User: The target is the DUF2442 domain-containing protein from an Acidobacteriota bacterium.

Target sequence: MKNILVRVVSAEYVKGYQLRVRFSDGEEKVVDFTRWIRGEMFKLLANKRQFKRFFIAGGTVCWPNGADIAPETLRNYDEASSAA

Starting minibinder: SGELERRELEEIDRILEEAIEAARRRSGRLAEALRDIREALREGRMEPYTALEFMIAFVRRYLGIEVDEEEAERRWEEAGHSAFRWVLEIIRRQ

Backbone model:
Amino acid sequence: MKNILVRVVSAEYVKGYQLRVRFSDGEEKVVDFTRWIRGEMFKLLANKRQFKRFFIAGGTVCWPNGADIAPETLRNYDEASSAA
Amino acid sequence: SGELERRELEEIDRILEEAIEAARRRSGRLAEALRDIREALREGRMEPYTALEFMIAFVRRYLGIEVDEEEAERRWEEAGHSAFRWVLEIIRRQ
Repeated sequence: MKNILVRVVSAEYVKGYQLRVRFSDGEEKVVDFTRWIRGEMFKLLANKRQFKRFFIAGGTVCWPNGADIAPETLRNYDEASSAA
Repeated sequence: SGELERRELEEIDRILEEAIEAARRRSGRLAEALRDIREALREGRMEPYTALEFMIAFVRRYLGIEVDEEEAERRWEEAGHSAFRWVLEIIRRQ
């Protein structure tokens, strides 16, 4: 079985703390980042302007303060549990 | 002025090219991230100060070293390219 590395290829701001994330396998999800409020992510959620300063690098979503999230974590995200 | 800003952006671009080369021997992931930053700057999708912030963040993450933010800020206040060159020298010393 061939292992395929998951990579984020692009993201687009939707609203609040939500990004539409597109992966290298063609899948696309709307991810609500409020559920990742640990450590560095607390700082991002305190200010939507800072949240919007995301950048795709190293195969995932990154922020200028050094915060990122593993692409596998985003790939396994369940949109249904976060739909509002 | 527009000409001074253009020359500054050109200098930062040259420094990033050197940083990408230096990073290749230390961390392929850092080199890739720096290439992404360079492309964003060239296309006008990222402001230079933001690019410096990401460069420092990636150096910390992929090389596992501390970077003195106060020194970076002092260098930035002198000239944007000076901050980038200072970080380049940090990469080279690794």

Model: All structures and binding outcomes here are computed, not measured, and rest on how a model scores the interface.

User: What happens on mutating the binder's Asp36 to Glu and Arg61 to Lys?

Model: This mutant is predicted to bind better and becomes the best design so far. On helix 2, Asp36 rests against the target's Phe55, and the longer Glu also reaches the target's Ala57. On helix 3, Lys61 keeps the salt bridge that Arg makes with the target's Asp68. The extra reach may explain the gain, though the two mutations cannot be separated.

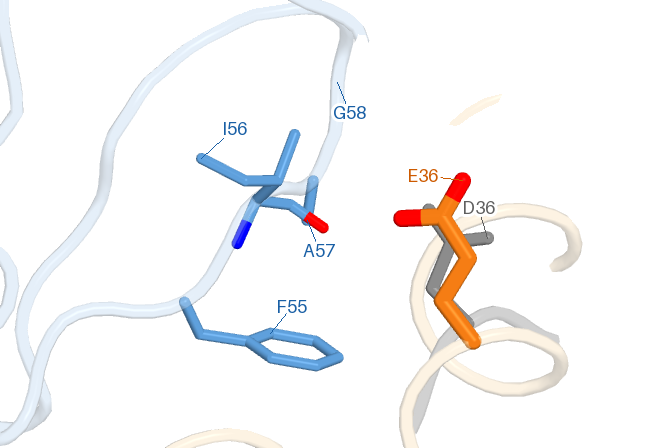
Asp36 to Glu, with the old side chain gray, the new one orange, and the target's Phe55, Ile56, Ala57 and Gly58 blue. In every panel, a dashed line is a polar contact in that particular model; a bond that most other predictions lack is treated as absent in the text.

User: Building on that, what about Glu32 to Lys and Glu36 to Leu?

Model: The pair is predicted to weaken binding greatly and is dropped. Both lie on helix 2, where Glu32 forms a salt bridge with the target's Arg7 and Glu36 meets its Phe55 and Ala57. The mutant has no reliable placement, so its contacts are unknown, but a positive Lys would plausibly repel that arginine.

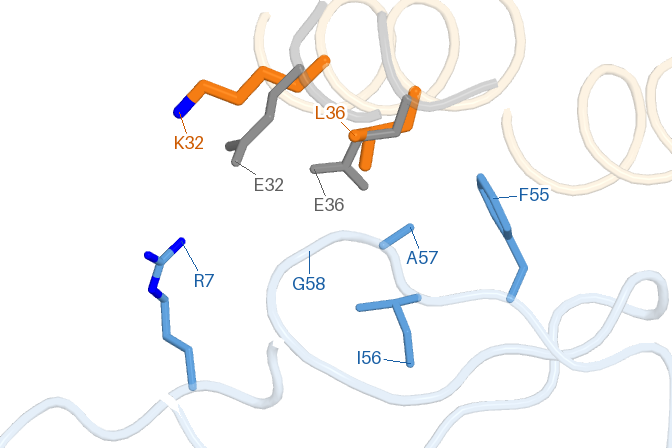
Glu36 to Leu and Glu32 to Lys, with the target's Arg7 and Phe55 through Gly58.

User: And Ala33 to Leu with Glu53 to Asp?

Model: That mutant is far inferior by the score, with no trustworthy bound structure. Ala33 on helix 2 only grazes the target's Ala57, while Glu53 on helix 3 pairs with the target's Arg53 and leans on its Pro64. The shorter Asp may fall short of the arginine, or the branched Leu may fit poorly.

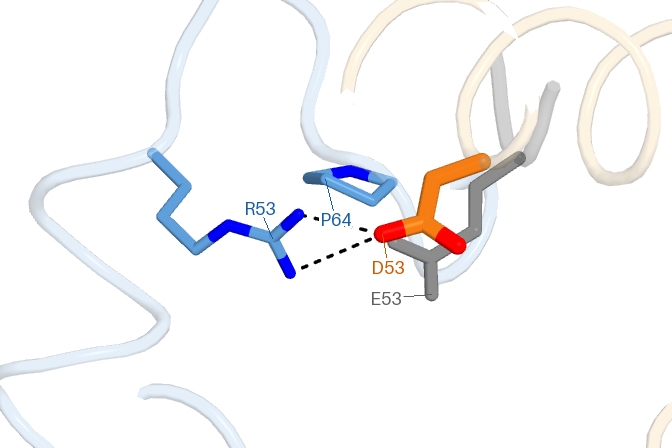
Glu53 to Asp, with the target's Arg53 and Pro64.

User: What about Ala33 to Met and Ile37 to Leu?

Model: Together they are predicted to strengthen binding, and both are kept. Met33 lies against the target's Ala57 and Gly58, while Leu37, also on helix 2, preserves the contact with its Phe55. The binder's Arg29 and Glu36 pick up hydrogen bonds to the target's Gly58 backbone, although Glu36 loses the target's Phe55 and the binder's Phe58 loses the target's Ala57. Flexible Met may fill space beside two small target residues, but Leu could contribute too.

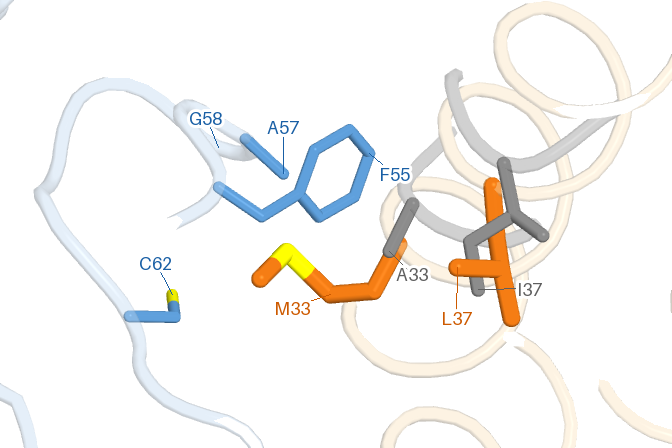
Ala33 to Met and Ile37 to Leu, with the target's Phe55, Ala57, Gly58 and Cys62.

User: How do Glu5 to Ser and Gly80 to Leu fare?

Model: Predicted binding is about the same, so neither is adopted. Position 5 in a loop and position 80 on helix 5 make no lasting target contact before or after.

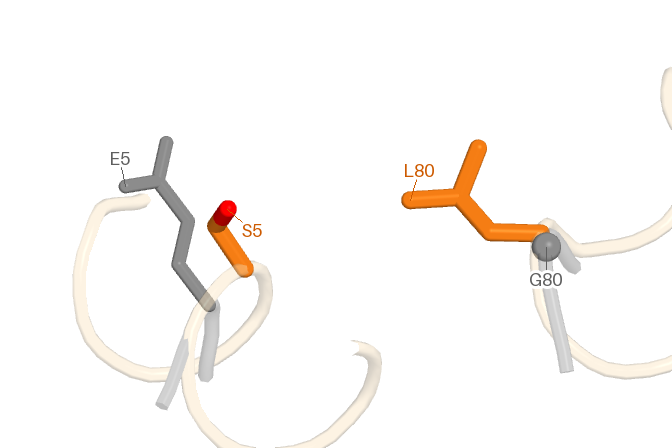
Glu5 to Ser and Gly80 to Leu, with no target residue close enough to draw.

User: And Leu4 to Val with Glu69 to Ala?

Model: The mutant is level by the score, and the best design so far stands. Neither loop position 4 nor position 69 on helix 4 engages the target.

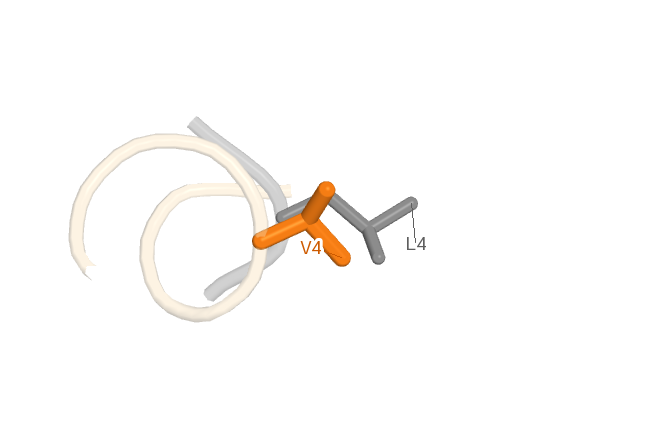
Leu4 to Val, with no target residue nearby.

User: What do Met33 to Asn and Phe54 to Ala do?

Model: The result is expected to be a much weaker binder, and it cannot be placed with confidence. Phe54 on helix 3 nestles against the target's Phe55, Cys62, Trp63 and Pro64. Ala probably leaves that hydrophobic patch uncovered, while polar Asn may give up the packing that Met33 supplies.

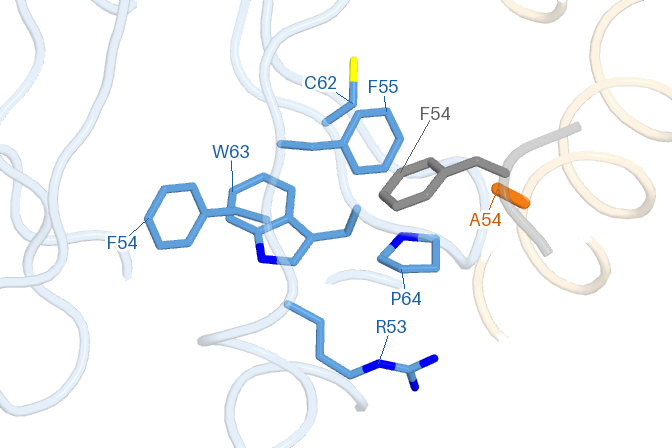
Phe54 to Ala, with the target's Phe55, Cys62, Trp63 and Pro64.

User: What about Glu36 to Val, Leu37 to Ala, Ala40 to Leu and Phe54 to Met?

Model: This mutant is predicted to bind far worse, and its position is uncertain. All four original residues contact the target's strand carrying Phe55 and Ala57. The replacements are all nonpolar, which suggests that hydrophobicity is not enough without a matching shape. Val also lacks a side chain able to hydrogen bond as Glu36 does.

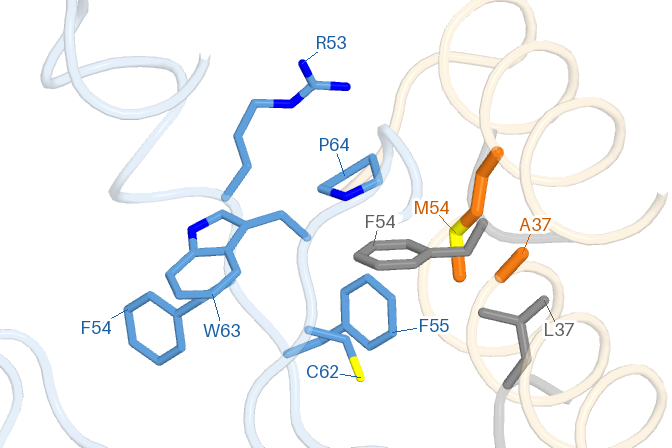
Phe54 to Met and Leu37 to Ala, with the target's Phe55, Cys62, Trp63 and Pro64.

User: And Glu5 to Ser, Glu17 to Ala, Tyr62 to Gln and Glu73 to Ala?

Model: This mutant is superior by the score and becomes the best design so far. The positions, in a loop and on helices 1, 3 and 4, have no steady hold on the target before or after, so their own contacts do not explain it. Elsewhere, the binder's Glu36 and Phe58 regain the target's Phe55 and Ala57, respectively. The binder's Lys61 adds a hydrogen bond to the target's Gly66 backbone, and the binder's Arg29 no longer sits near the target's like-charged Arg7. The effect may be indirect, and no single mutation can be credited.

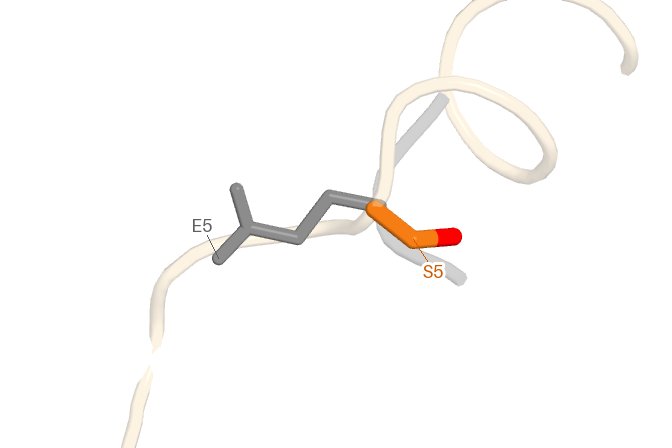
Glu5 to Ser, with no target residue in drawing range.

User: From there, what about Glu3 to Arg and Ile65 to Val?

Model: Predicted binding hardly moves, and neither is kept. Both are loop positions that stay out of the interface.

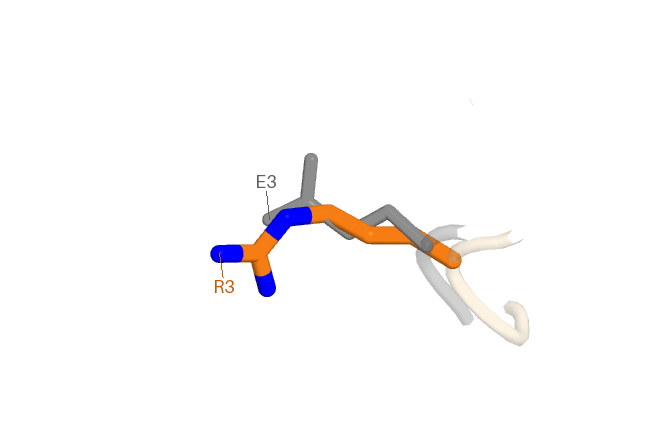
Glu3 to Arg, with no target residue nearby.

User: And Ile65 to Val with Gly80 to Leu?

Model: The mutant is expected to bind about equally well and is set aside. Neither the old nor the new residues settle against the target.

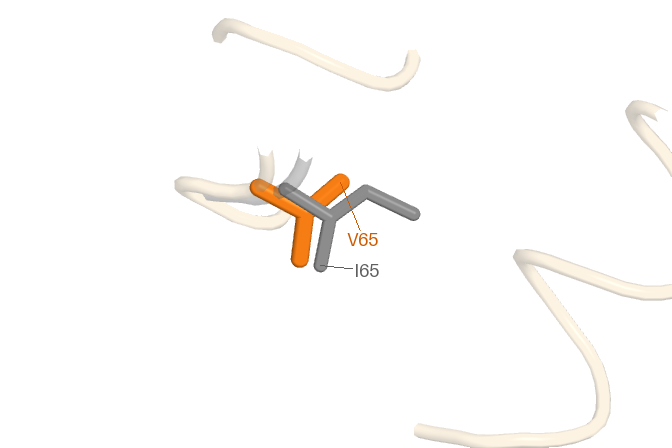
Ile65 to Val, with no target residue close enough to show.

User: How about Glu3 to Arg and Ser82 to Glu?

Model: It is roughly a tie by the score, so the design stays as it is. These charge changes, in a loop and on helix 5, neither make nor break a steady target contact.

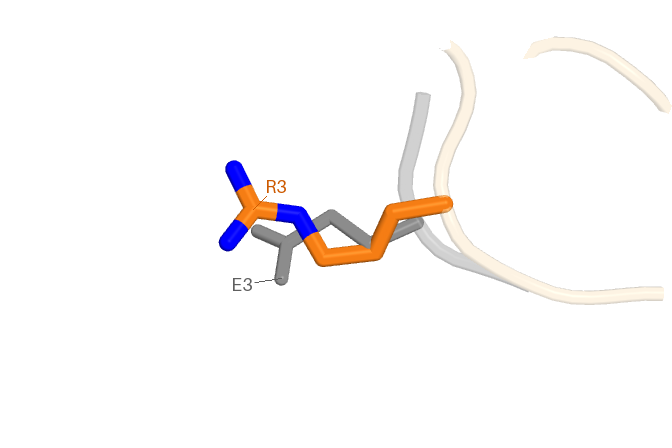
Glu3 to Arg, with no target residue in drawing range.

User: What happens with Met46 to Leu and Phe54 to Ile?

Model: They are predicted to weaken binding sharply, leaving no dependable complex. Met46 reaches from a loop to the target's Phe55, which the binder's Phe54 also touches. Branched side chains may be poor substitutes for a flexible chain and a flat ring around this aromatic residue.

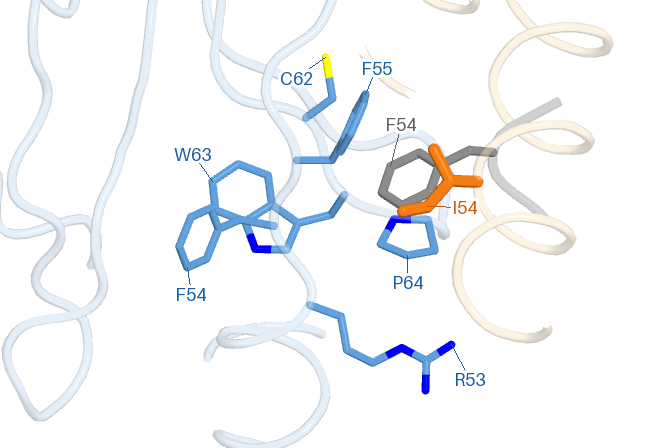
Phe54 to Ile, with the target's Phe55, Cys62, Trp63 and Pro64.

User: And Glu32 to Asn, Glu36 to Met, Arg45 to Val and Phe58 to Met?

Model: This mutant is far inferior by the score, and its contacts cannot be trusted. Neutral Asn cannot keep the salt bridge to the target's Arg7, and Met36 is unlikely to keep the hydrogen bond to its Gly58. Helix 3 also loses the Phe58 ring, which covers the target's Phe55, Ala57 and Cys62. The loop residue Arg45 only brushes the target's Phe55, so it may matter less.

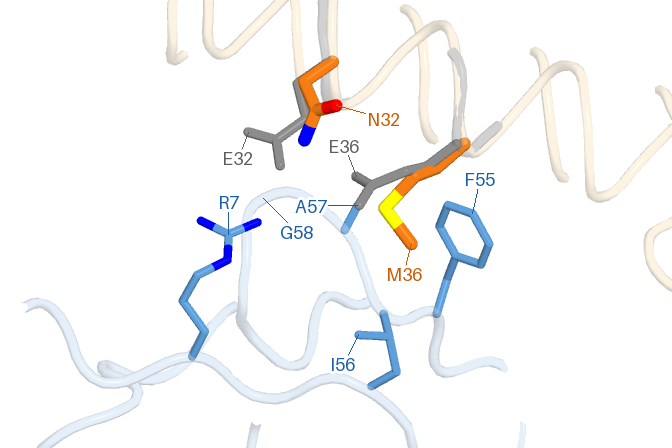
Glu36 to Met and Glu32 to Asn, overlaid on the earlier design's pose, with the target's Arg7 and Phe55 through Gly58.

User: What about Ile20 to Val and Ile56 to Val?

Model: Predicted binding is essentially unchanged, and they are not carried forward. Each trims one carbon from a side chain outside the interface, on helices 1 and 3.

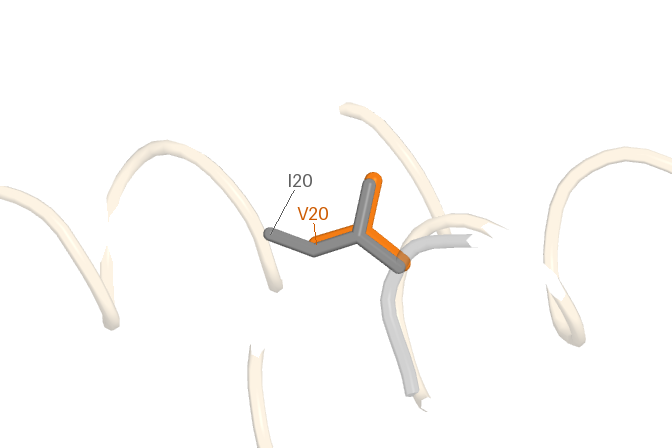
Ile20 to Val, with no target residue nearby.

User: And Leu4 to Val with Ala79 to Gly?

Model: The mutant is comparable by the score and is not adopted. These loop positions have no persistent target contact in either form.

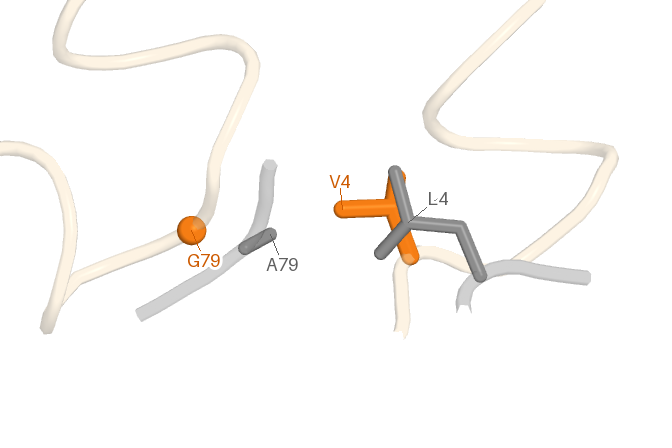
Leu4 to Val and Ala79 to Gly, with no target residue close enough to draw.

User: How do Met33 to Asn, Glu36 to Lys, Met46 to Asn and Phe54 to Tyr fare?

Model: The mutant is expected to be a far weaker binder, with no clear bound arrangement. Two methionines that lie against the target become polar, and position 36 reverses charge. Tyr keeps the ring but may push a hydroxyl into the hydrophobic patch. Any of these could be responsible.

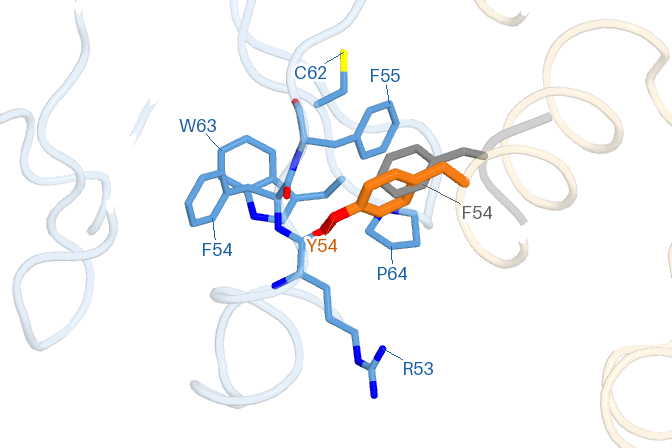
Phe54 to Tyr, with the target's Phe55, Cys62, Trp63 and Pro64.

User: What about Arg29 to Ser and Phe54 to Ile?

Model: This mutant is predicted to bind much worse and has no reliable placement. Ser is probably too short to reach from helix 2 to the target's Gly58 backbone as Arg29 does. Losing the binder's Phe54 again coincides with a large drop, which points to that ring, though other mutations always accompany it.

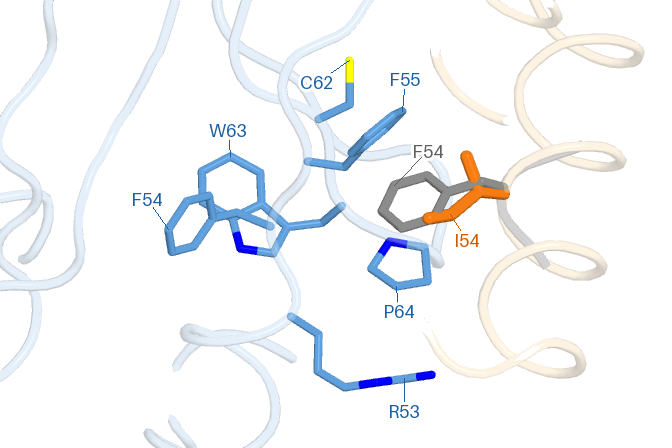
Phe54 to Ile, overlaid on the earlier design's pose, with the target's Phe55, Cys62, Trp63 and Pro64.

User: And Leu4 to Val with Ile20 to Val?

Model: Binding is predicted to stay about the same, so the best design so far remains. Both positions lie outside the interface before and after.

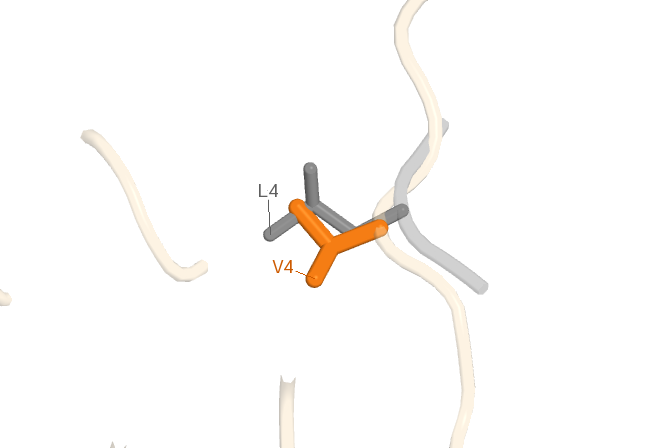
Leu4 to Val, with no target residue in drawing range.

User: Which design is best overall?

Model: It combines Glu5 to Ser, Glu17 to Ala, Ala33 to Met, Asp36 to Glu, Ile37 to Leu, Arg61 to Lys, Tyr62 to Gln and Glu73 to Ala. It is predicted to bind far better than the starting design, with a confidently modelled interface.

Final sequence: SGELSRRELEEIDRILAEAIEAARRRSGRLAEMLRELREALREGRMEPYTALEFMIAFVRKQLGIEVDEEEAARRWEEAGHSAFRWVLEIIRRQ

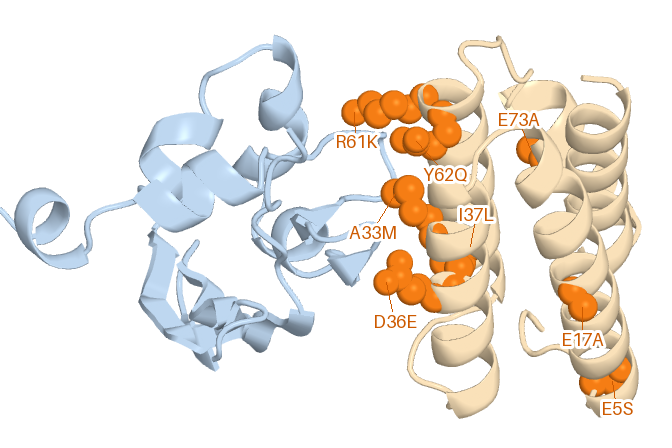
The whole final complex, with the target pale blue, the binder pale orange, and side chains that differ from the start as orange spheres.

User: What does this target want from a binder?

Model: The predictions favor a fitted hydrophobic surface over the target's Phe55, Ala57 and Cys62 through Pro64. The binder supplies it with rings at Phe54 and Phe58, flexible Met33 and Met46, aliphatic Leu37 and small Ala40.

Around that core they favor complementary charges, with the binder's Glu32, Glu53 and Lys61 facing the target's Arg7, Arg53 and Asp68, respectively. Hydrogen bonds complete the rim, running from the binder's Arg29 and Glu36 to the target's Gly58 backbone, from Lys61 to its Gly66 backbone, and from Thr50 to its Arg53.

The predictions disfavor replacing the binder's two rings, making its interface methionines polar, or removing the negative charges at positions 32 and 36, although each lesson comes from combined mutations. Changes away from the interface are mostly neutral, but one set is predicted to help, perhaps by shifting contacts elsewhere.